Side-chain changes in a minibinder against a fungal oxidoreductase-like protein

The surface covered by the binder lay across several helices and loops of an oxidoreductase-like protein from Dikarya. It comprised a largely hydrophobic recess, an adjoining helix with both nonpolar and charged side chains, and a loop with exposed backbone. All structures and effects on binding described here were inferred by computation, and none was observed experimentally.

The target sequence was: MPYDANTTGTALAADYASQIANKTILTTGVSQKSLGGAFVTTLASASPALLILAGRSVAKIEETAEAIRAVVPNVPIRILELDLADKKSVRKAAATVLAWDDVPGIDVLMNNASIITNEYKTIDGVEQQFAVNHLGPFLFTNLVLPKVLAVKGRVVNVASEGHRFSNVRFMDLNFEDGKIYEKWRAYGQSKTATMLFSLALARRLGGRGLVTNSLHPGTILTPMASDMDLAVETEQLKAIDQYIGYYPKKPVMLKTLDQGVATHMFAAFEPGLKDHNGAFLIDCHVADPFVEFVTPWATSEVEAEKLWRLSEELVGEKFNW

The 63-residue binder began as: MSDVMKLFKSHYEKETGQPMPDETLQAISDYFGDEKQAEIHNLPTDEAKIKVFMQLQRILRAL

Here is the predicted structure of the unmutated complex.
Amino acid sequence: MPYDANTTGTALAADYASQIANKTILTTGVSQKSLGGAFVTTLASASPALLILAGRSVAKIEETAEAIRAVVPNVPIRILELDLADKKSVRKAAATVLAWDDVPGIDVLMNNASIITNEYKTIDGVEQQFAVNHLGPFLFTNLVLPKVLAVKGRVVNVASEGHRFSNVRFMDLNFEDGKIYEKWRAYGQSKTATMLFSLALARRLGGRGLVTNSLHPGTILTPMASDMDLAVETEQLKAIDQYIGYYPKKPVMLKTLDQGVATHMFAAFEPGLKDHNGAFLIDCHVADPFVEFVTPWATSEVEAEKLWRLSEELVGEKFNW
Amino acid sequence: MSDVMKLFKSHYEKETGQPMPDETLQAISDYFGDEKQAEIHNLPTDEAKIKVFMQLQRILRAL
Repeated sequence: MPYDANTTGTALAADYASQIANKTILTTGVSQKSLGGAFVTTLASASPALLILAGRSVAKIEETAEAIRAVVPNVPIRILELDLADKKSVRKAAATVLAWDDVPGIDVLMNNASIITNEYKTIDGVEQQFAVNHLGPFLFTNLVLPKVLAVKGRVVNVASEGHRFSNVRFMDLNFEDGKIYEKWRAYGQSKTATMLFSLALARRLGGRGLVTNSLHPGTILTPMASDMDLAVETEQLKAIDQYIGYYPKKPVMLKTLDQGVATHMFAAFEPGLKDHNGAFLIDCHVADPFVEFVTPWATSEVEAEKLWRLSEELVGEKFNW
Repeated sequence: MSDVMKLFKSHYEKETGQPMPDETLQAISDYFGDEKQAEIHNLPTDEAKIKVFMQLQRILRAL
């Protein structure tokens, strides 16, 4: 096993230099100090053909682009405004990508953007975390798939160990209209959906050369933790974990940002993943459900198909691949 | 590095068998800031201080 939890994105950029060279990589969620920002910065020195940086704030994306060019002045960067909370923005962004005659294919779509929030809100009648973390990427990915398929590219979906907190609640996505909303259960539902999406994509499109995986990046201190009350959050997490019989007692390895994007790099460029299409990845390897925490509800083929059909209904479009 | 951060580093390294990277330690120090580190320092036992670190760990693991 050449890679593990200590592996860095920098080391993998060197090892995968030939797989990165002349490739077009589209990444969502690329603010500075984020995993997506570190991912695109690490790629920049390996001679990609184009880095497409997508997100809702053009100003924040421009900050990341400036930081990259300070180190690699000539790397081609293109900015894409994309608000995953807004289906009109998603459709506009996808149409923009499809219209770029000078970008005939997307070799890697890195669906890295994510939110977590205490506030119950709906977007077009659907709970906000599910809408942003799953439905937005589901719609965007499907709309740009013609350019991914054109180059037998990859779709990478950044999930979480937090998928353990909930299955997809097919009978009640919205937690009784918010009455029983809990941030971590809603987060878990959205990350379970992310894993099921990769499974469904692999089933539908693996025969057309698509490689797709989901991943957990590990434990990294990122801005997502900034506004949390540690004691309150811990009690909520303990209650969920106790119910599911999960008892983490010791600290886990804390990764640097560079270590934190190694699994992104592995998912995007590892040649051997053709033989593990749809698999969930941890620490630069395919997760072993006998020793690593991977729940049955995030790996169910039946639930993946149910989720695909539900997602089509919720975005108002069928995708018959 | 504050006495609190030295304690967190020592506990982490003992329990995981892994060195805590300097970048990670600095990120944790910045996350808490001077005021919170002073509050943690004033907790009555090392066990109470380590509990705060373990709370952060649990949250980060879940994300």

The binder's fourth helix ran toward the recess, where its terminal Leu63 lay among the target's Ile116, Trp184, Met224, Ala225 and Met228. Its first two helices met the target around Leu221 and the loop from Pro251 to Thr256. Each mutant was compared with the working design, the best sequence found up to that point.

Tyrosine in place of the binder's Leu63 was predicted to be damaging. The new residue kept the backbone hydrogen bonds to the target's Ser160 and Tyr187, but lost leucine's packing against Ala225 and Met228. A long, flat ring with a polar tip may have fitted the recess less well in this setting.

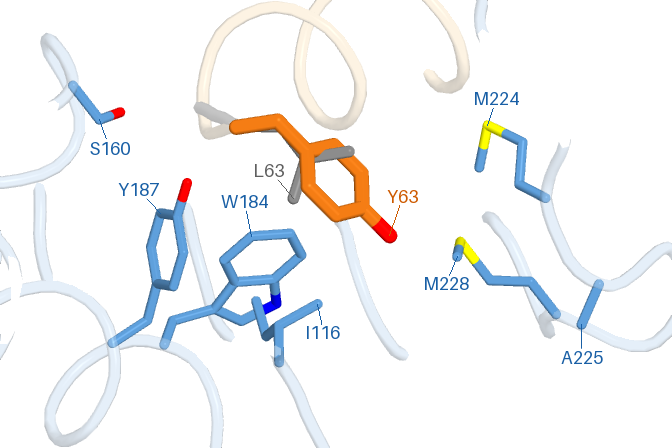
Tyrosine in place of Leu63 near the target's Ile116, Trp184, Ala225 and Met228, with the old side chain gray, the new one orange and target residues blue. Here and below, any dashes link polar atoms that lie close in one sampled model; the discussion ignores those that don't recur across predictions.

A mutant with tyrosine in place of Met54, valine in place of Gln57 and, again, tyrosine in place of Leu63 was predicted to be tolerated, with no net gain. Tyr54, in the fourth helix, made no lasting target contact, and Val57 packed against the target's Val252 and Leu254 without glutamine's hydrogen bond. This time Tyr63 retained the target's Ala225 and hydrogen-bonded to the backbone of Met224. Its cost evidently depended on context, though neither companion change could be singled out. The starting sequence remained the working design.

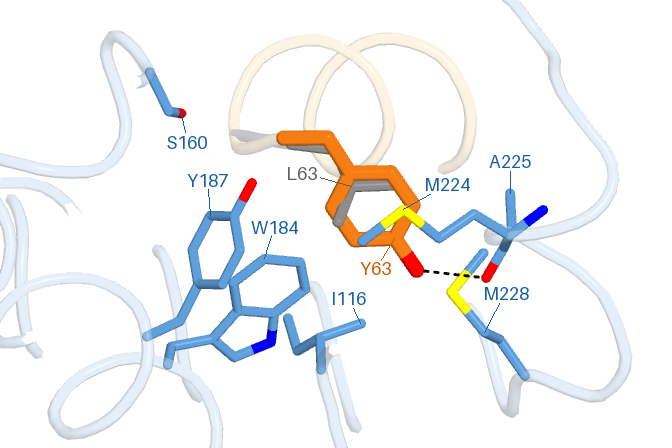
Tyrosine in place of Leu63 in the triple mutant, with the target's Trp184, Met224 and Ala225.

Histidine in place of Ala62, at the end of the fourth helix, was predicted to be damaging. Alanine had nestled against the target's Phe165, Trp184 and Leu237. Histidine left the latter two, reaching Glu161 and Gly162 and hydrogen-bonding to Arg164, while the binder's Leu63 lost its backbone bond to the target's Ser160. The larger, polar ring probably disturbed the seating of the chain end.

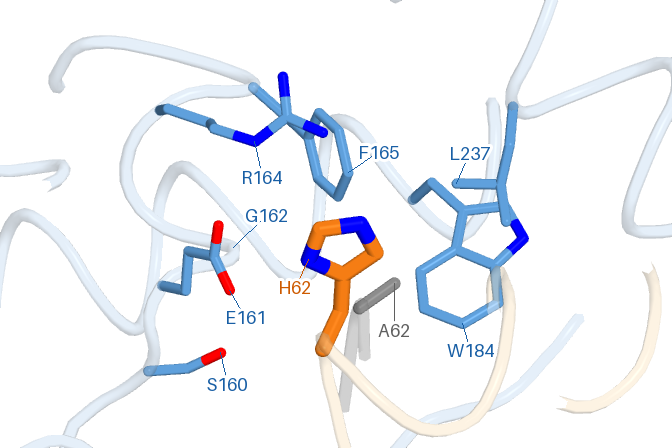
Histidine in place of Ala62, with the target's Ser160, Arg164, Phe165 and Trp184.

In the second helix, phenylalanine in place of Tyr31 was predicted to be tolerated. Removing the hydroxyl eliminated a hydrogen bond to the backbone of the target's Ala225, but the ring still lay against Leu221, Ala225 and Leu230. That bond appeared dispensable, although its removal offered no reason to keep the change.

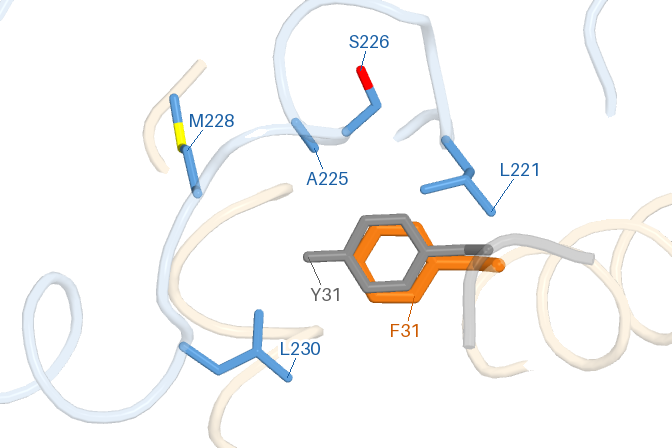
Phenylalanine in place of Tyr31, with the target's Leu221, Ala225 and Leu230.

Together, asparagine in place of Tyr31, tyrosine in place of Gln55 and phenylalanine in place of Ile59 were predicted to be severely damaging. The mutant could not be placed reliably on the target, so its contacts were unknown. All three original residues had touched the target's Leu230. Removing one ring from this patch while crowding in two others may have spoiled the fit, but the blame could not be divided.

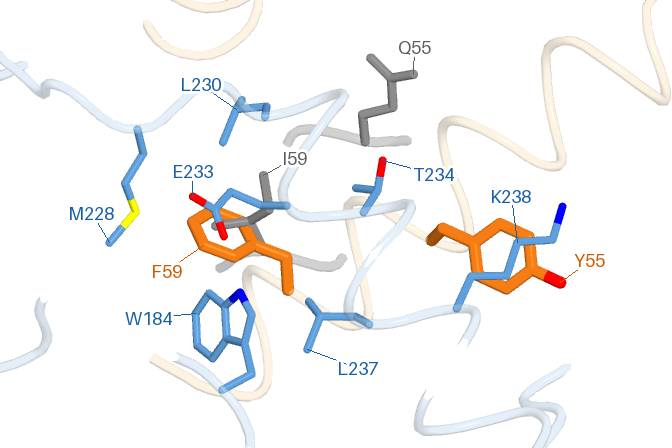
Phenylalanine in place of Ile59 and tyrosine in place of Gln55, with the target's Trp184, Leu230 and Thr234.

Phenylalanine in place of Leu63 was predicted to be tolerated, and leucine was retained. The ring lost the target's Ala225 but kept Ile116, Trp184, Met224 and Met228, along with the backbone hydrogen bonds. The recess thus seemed able to hold an aromatic group, suggesting that tyrosine's less consistent showing involved its hydroxyl.

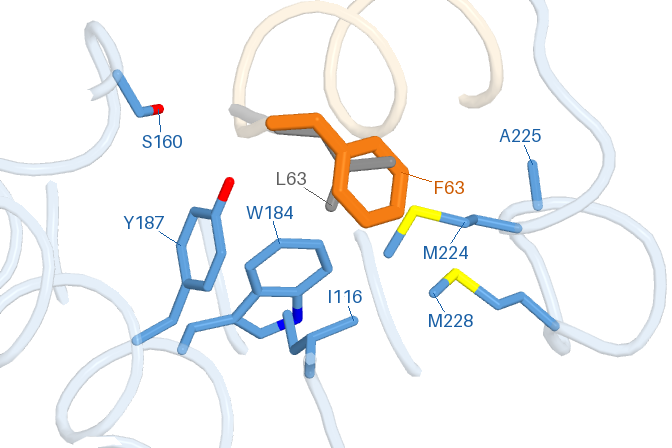
Phenylalanine in place of Leu63, with the target's Ile116, Trp184, Met224 and Met228.

Asparagine in place of Ile28, in the second helix, was predicted to be damaging. Isoleucine had only grazed the target's Leu221 and Leu254, whereas asparagine packed against both and hydrogen-bonded to the Leu254 backbone. However, the binder's Tyr12 lost its own bond to that backbone, and its Phe32 parted from the target's Leu230. Isoleucine may have supported the binder's hydrophobic core, a role that an amide would fill poorly.

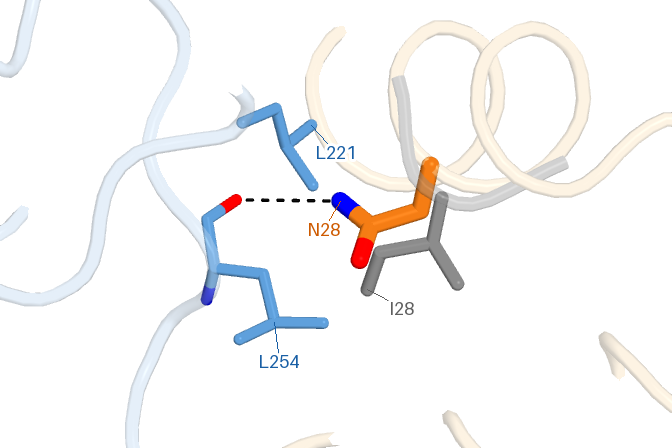
Asparagine in place of Ile28 near the target's Leu221 and Leu254, with the old binder superimposed on the new pose.

Combining valine in place of Ala27, glutamine in place of Ile28 and leucine in place of Arg58 was also predicted to be damaging. Position 27 exchanged the target's Leu221 for Thr256, and Gln28 touched Leu254. In the fourth helix, Leu58 lay against the target's Thr234 and Leu237 but could not replace arginine's salt bridge to Asp241. The binder's Tyr12 and Phe32 suffered the same losses as with Asn28, which cast suspicion on a polar residue at 28 without isolating it.

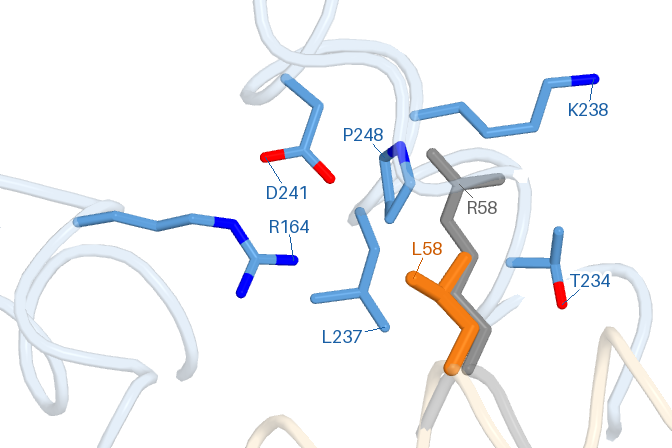
Leucine in place of Arg58, with the target's Thr234, Leu237, Lys238 and Asp241.

Proline in place of Ala62 was predicted to be damaging. It kept the target's Phe165 and Trp184 and gained a backbone hydrogen bond to Tyr187, but lost Leu237. The binder's Leu63 meanwhile lost its backbone bonds to the target's Ser160 and Tyr187. Like histidine, the rigid proline seemed to unsettle a terminus that alanine allowed to sit well.

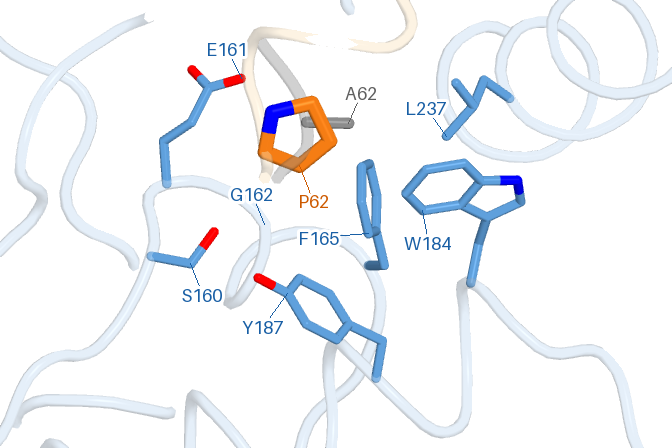
Proline in place of Ala62, with the target's Ser160, Phe165, Trp184 and Tyr187.

Tyrosine in place of Arg58 was predicted to be advantageous. Arginine had packed against the target's Leu237 and Lys238 and paired with Asp241. Tyrosine preserved that packing, added Thr234 and met Asp241 through a hydrogen bond. A broad ring with a polar tip plausibly suited this helix face, covering its nonpolar atoms while still supplying a partner for the carboxylate. Although the binder's Met54 and Gln57 drew away from the target's Pro251, this mutant became the working design.

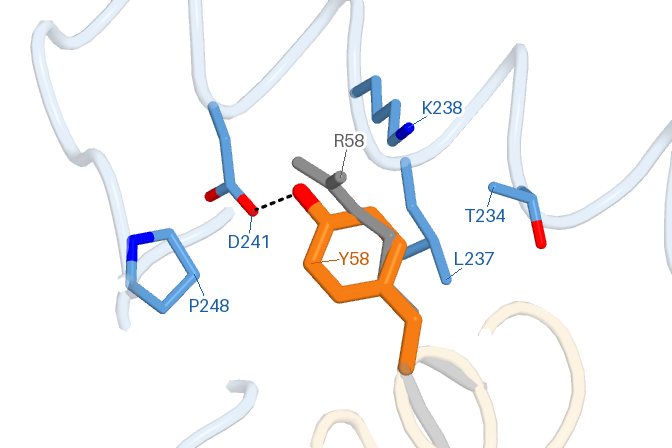
Tyrosine in place of Arg58, with the target's Thr234, Leu237, Lys238 and Asp241.

In the first helix, lysine in place of Glu15 was predicted to be tolerated. Glutamate had only brushed the target's Pro251, and lysine settled against it. The charge reversal made no appreciable difference, as might be expected at a rim position without a charged partner, and was not kept.

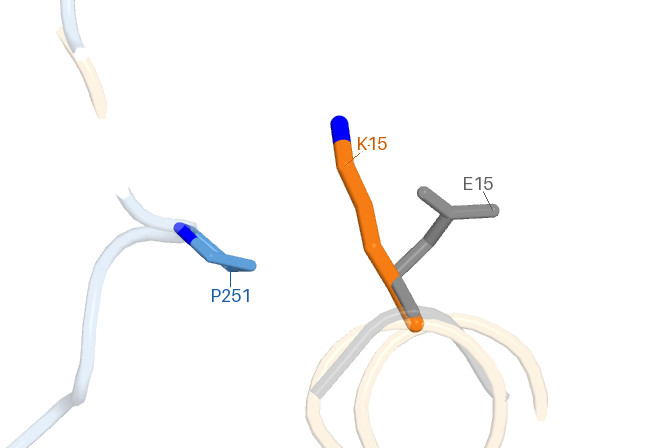
Lysine in place of Glu15, with the target's Pro251.

Glutamate in place of Phe32, arginine in place of Gln57 and glutamine in place of Leu63 were jointly predicted to be severely damaging. No dependable bound arrangement emerged. The original residues had packed against the target's Leu230, Leu254 and the recess, respectively. Putting charged or polar groups against these nonpolar surfaces was a likely cause, though no single change could be held responsible.

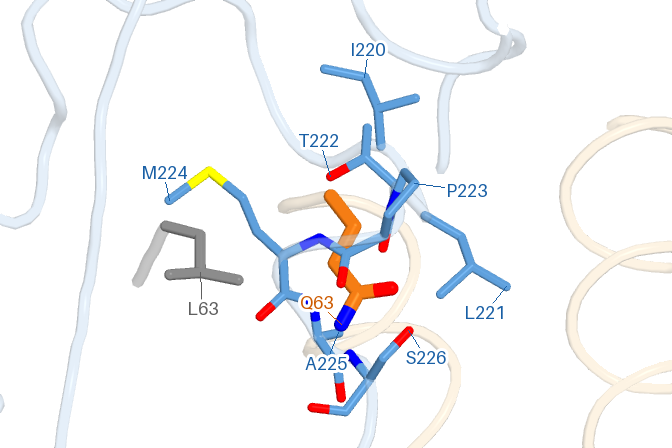
Glutamine in place of Leu63 near the target's Leu221, Met224 and Ala225, with the mutant superimposed on the earlier design's pose.

Asparagine in place of Glu15 was predicted to be tolerated and was likewise not adopted. Like glutamate, it scarcely reached the target's Pro251. With acidic, basic and neutral residues faring alike, this position seemed to contribute little.

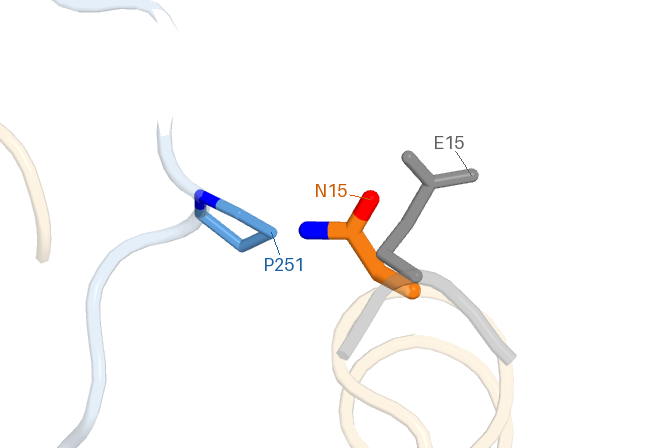
Asparagine in place of Glu15, with the target's Pro251.

Lysine in place of Tyr12, also in the first helix, was predicted to be tolerated. It still packed against the target's Leu254, while its hydrogen bond went to the backbone of Val252 instead of Leu254. The loop apparently accepted either long side chain ending in a hydrogen-bond donor, and tyrosine stayed.

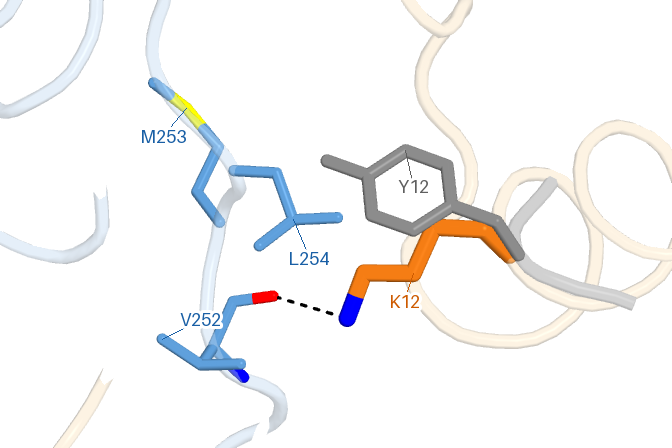
Lysine in place of Tyr12, with the target's Val252, Met253 and Leu254.

A mutant carrying valine in place of Thr24, methionine in place of Gln55 and valine in place of Ile59 was predicted to be advantageous. Val24, in the second helix, kept the target's Leu254 and added Thr256. Met55 covered the target's Leu230, Ala231 and Thr234 just as glutamine had, and Val59 matched isoleucine's contacts with Trp184, Leu230 and Glu233. The binder's Tyr58 gained a hydrogen bond to the backbone of the target's Leu237, while Tyr31 lost both Leu230 and its bond to Ala225. These modest shifts did not clearly explain the gain. Replacing polar groups beside the target's leucines may have helped, but no change was tested alone. All three entered the working design.

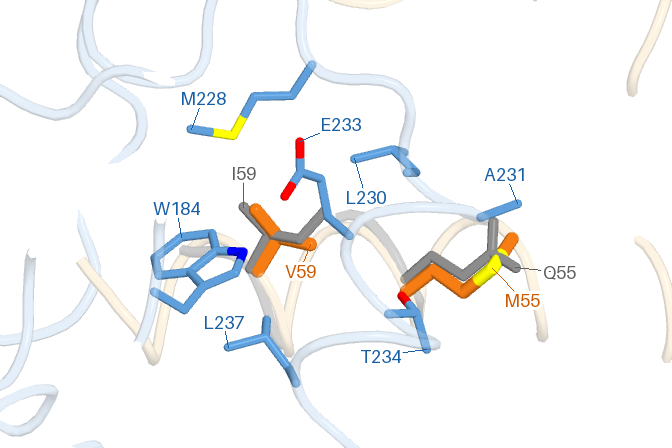
Valine in place of Ile59 and methionine in place of Gln55, with the target's Trp184, Leu230, Ala231 and Thr234.

Tryptophan in place of Tyr31 was predicted to be tolerated. The larger ring kept the target's Leu221, regained Leu230 and hydrogen-bonded to the backbone of Ala225, though it no longer packed against that residue. As with phenylalanine, the hydrogen bond seemed to count for little, and the change was not kept.

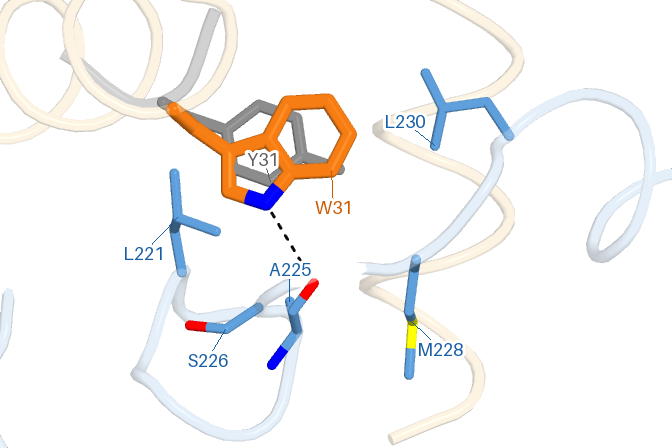
Tryptophan in place of Tyr31, with the target's Leu221, Ala225 and Leu230.

The best design overall therefore carried Val24, Met55, Tyr58 and Val59. It was predicted to bind better than the starting sequence, with a confidently modelled interface.

Its sequence was: MSDVMKLFKSHYEKETGQPMPDEVLQAISDYFGDEKQAEIHNLPTDEAKIKVFMMLQYVLRAL

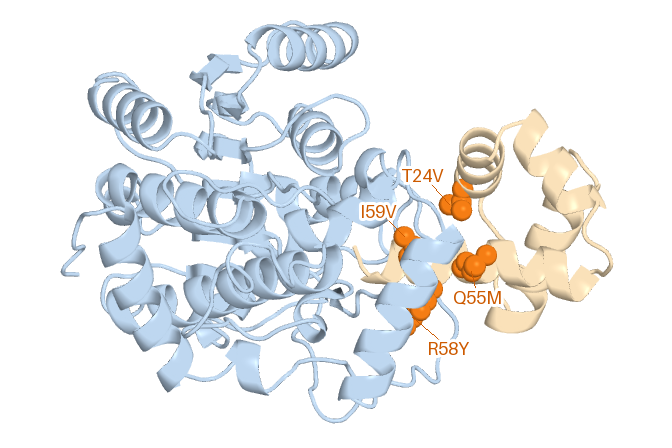
The whole final complex, with the target pale blue, the binder pale orange and side chains that differ from the start as orange spheres.

The predictions favored an interface carried chiefly by the end of the binder's fourth helix. They preferred alanine at 62 and leucine or phenylalanine at 63, with the backbone hydrogen-bonded to the target's Ser160 and Tyr187. At 58 they favored tyrosine, which offered both packing and a hydrogen bond to the target's Asp241. The binder's Arg61 paired with the target's Glu161, but was never varied.

Around the target's Leu221, Leu230 and Leu254, the predictions favored nonpolar cover: an aromatic ring at binder position 31, the original Ile28 and Phe32, and Val24, Met55 and Val59 as a set. Position 12 accepted tyrosine or lysine, and position 15 was permissive. They disfavored histidine or proline at 62, an amide at 28 and, depending on context, tyrosine at 63. Least favored were combinations that put polar residues on the hydrophobic patches, whether or not bulky rings were also added at 55 and 59.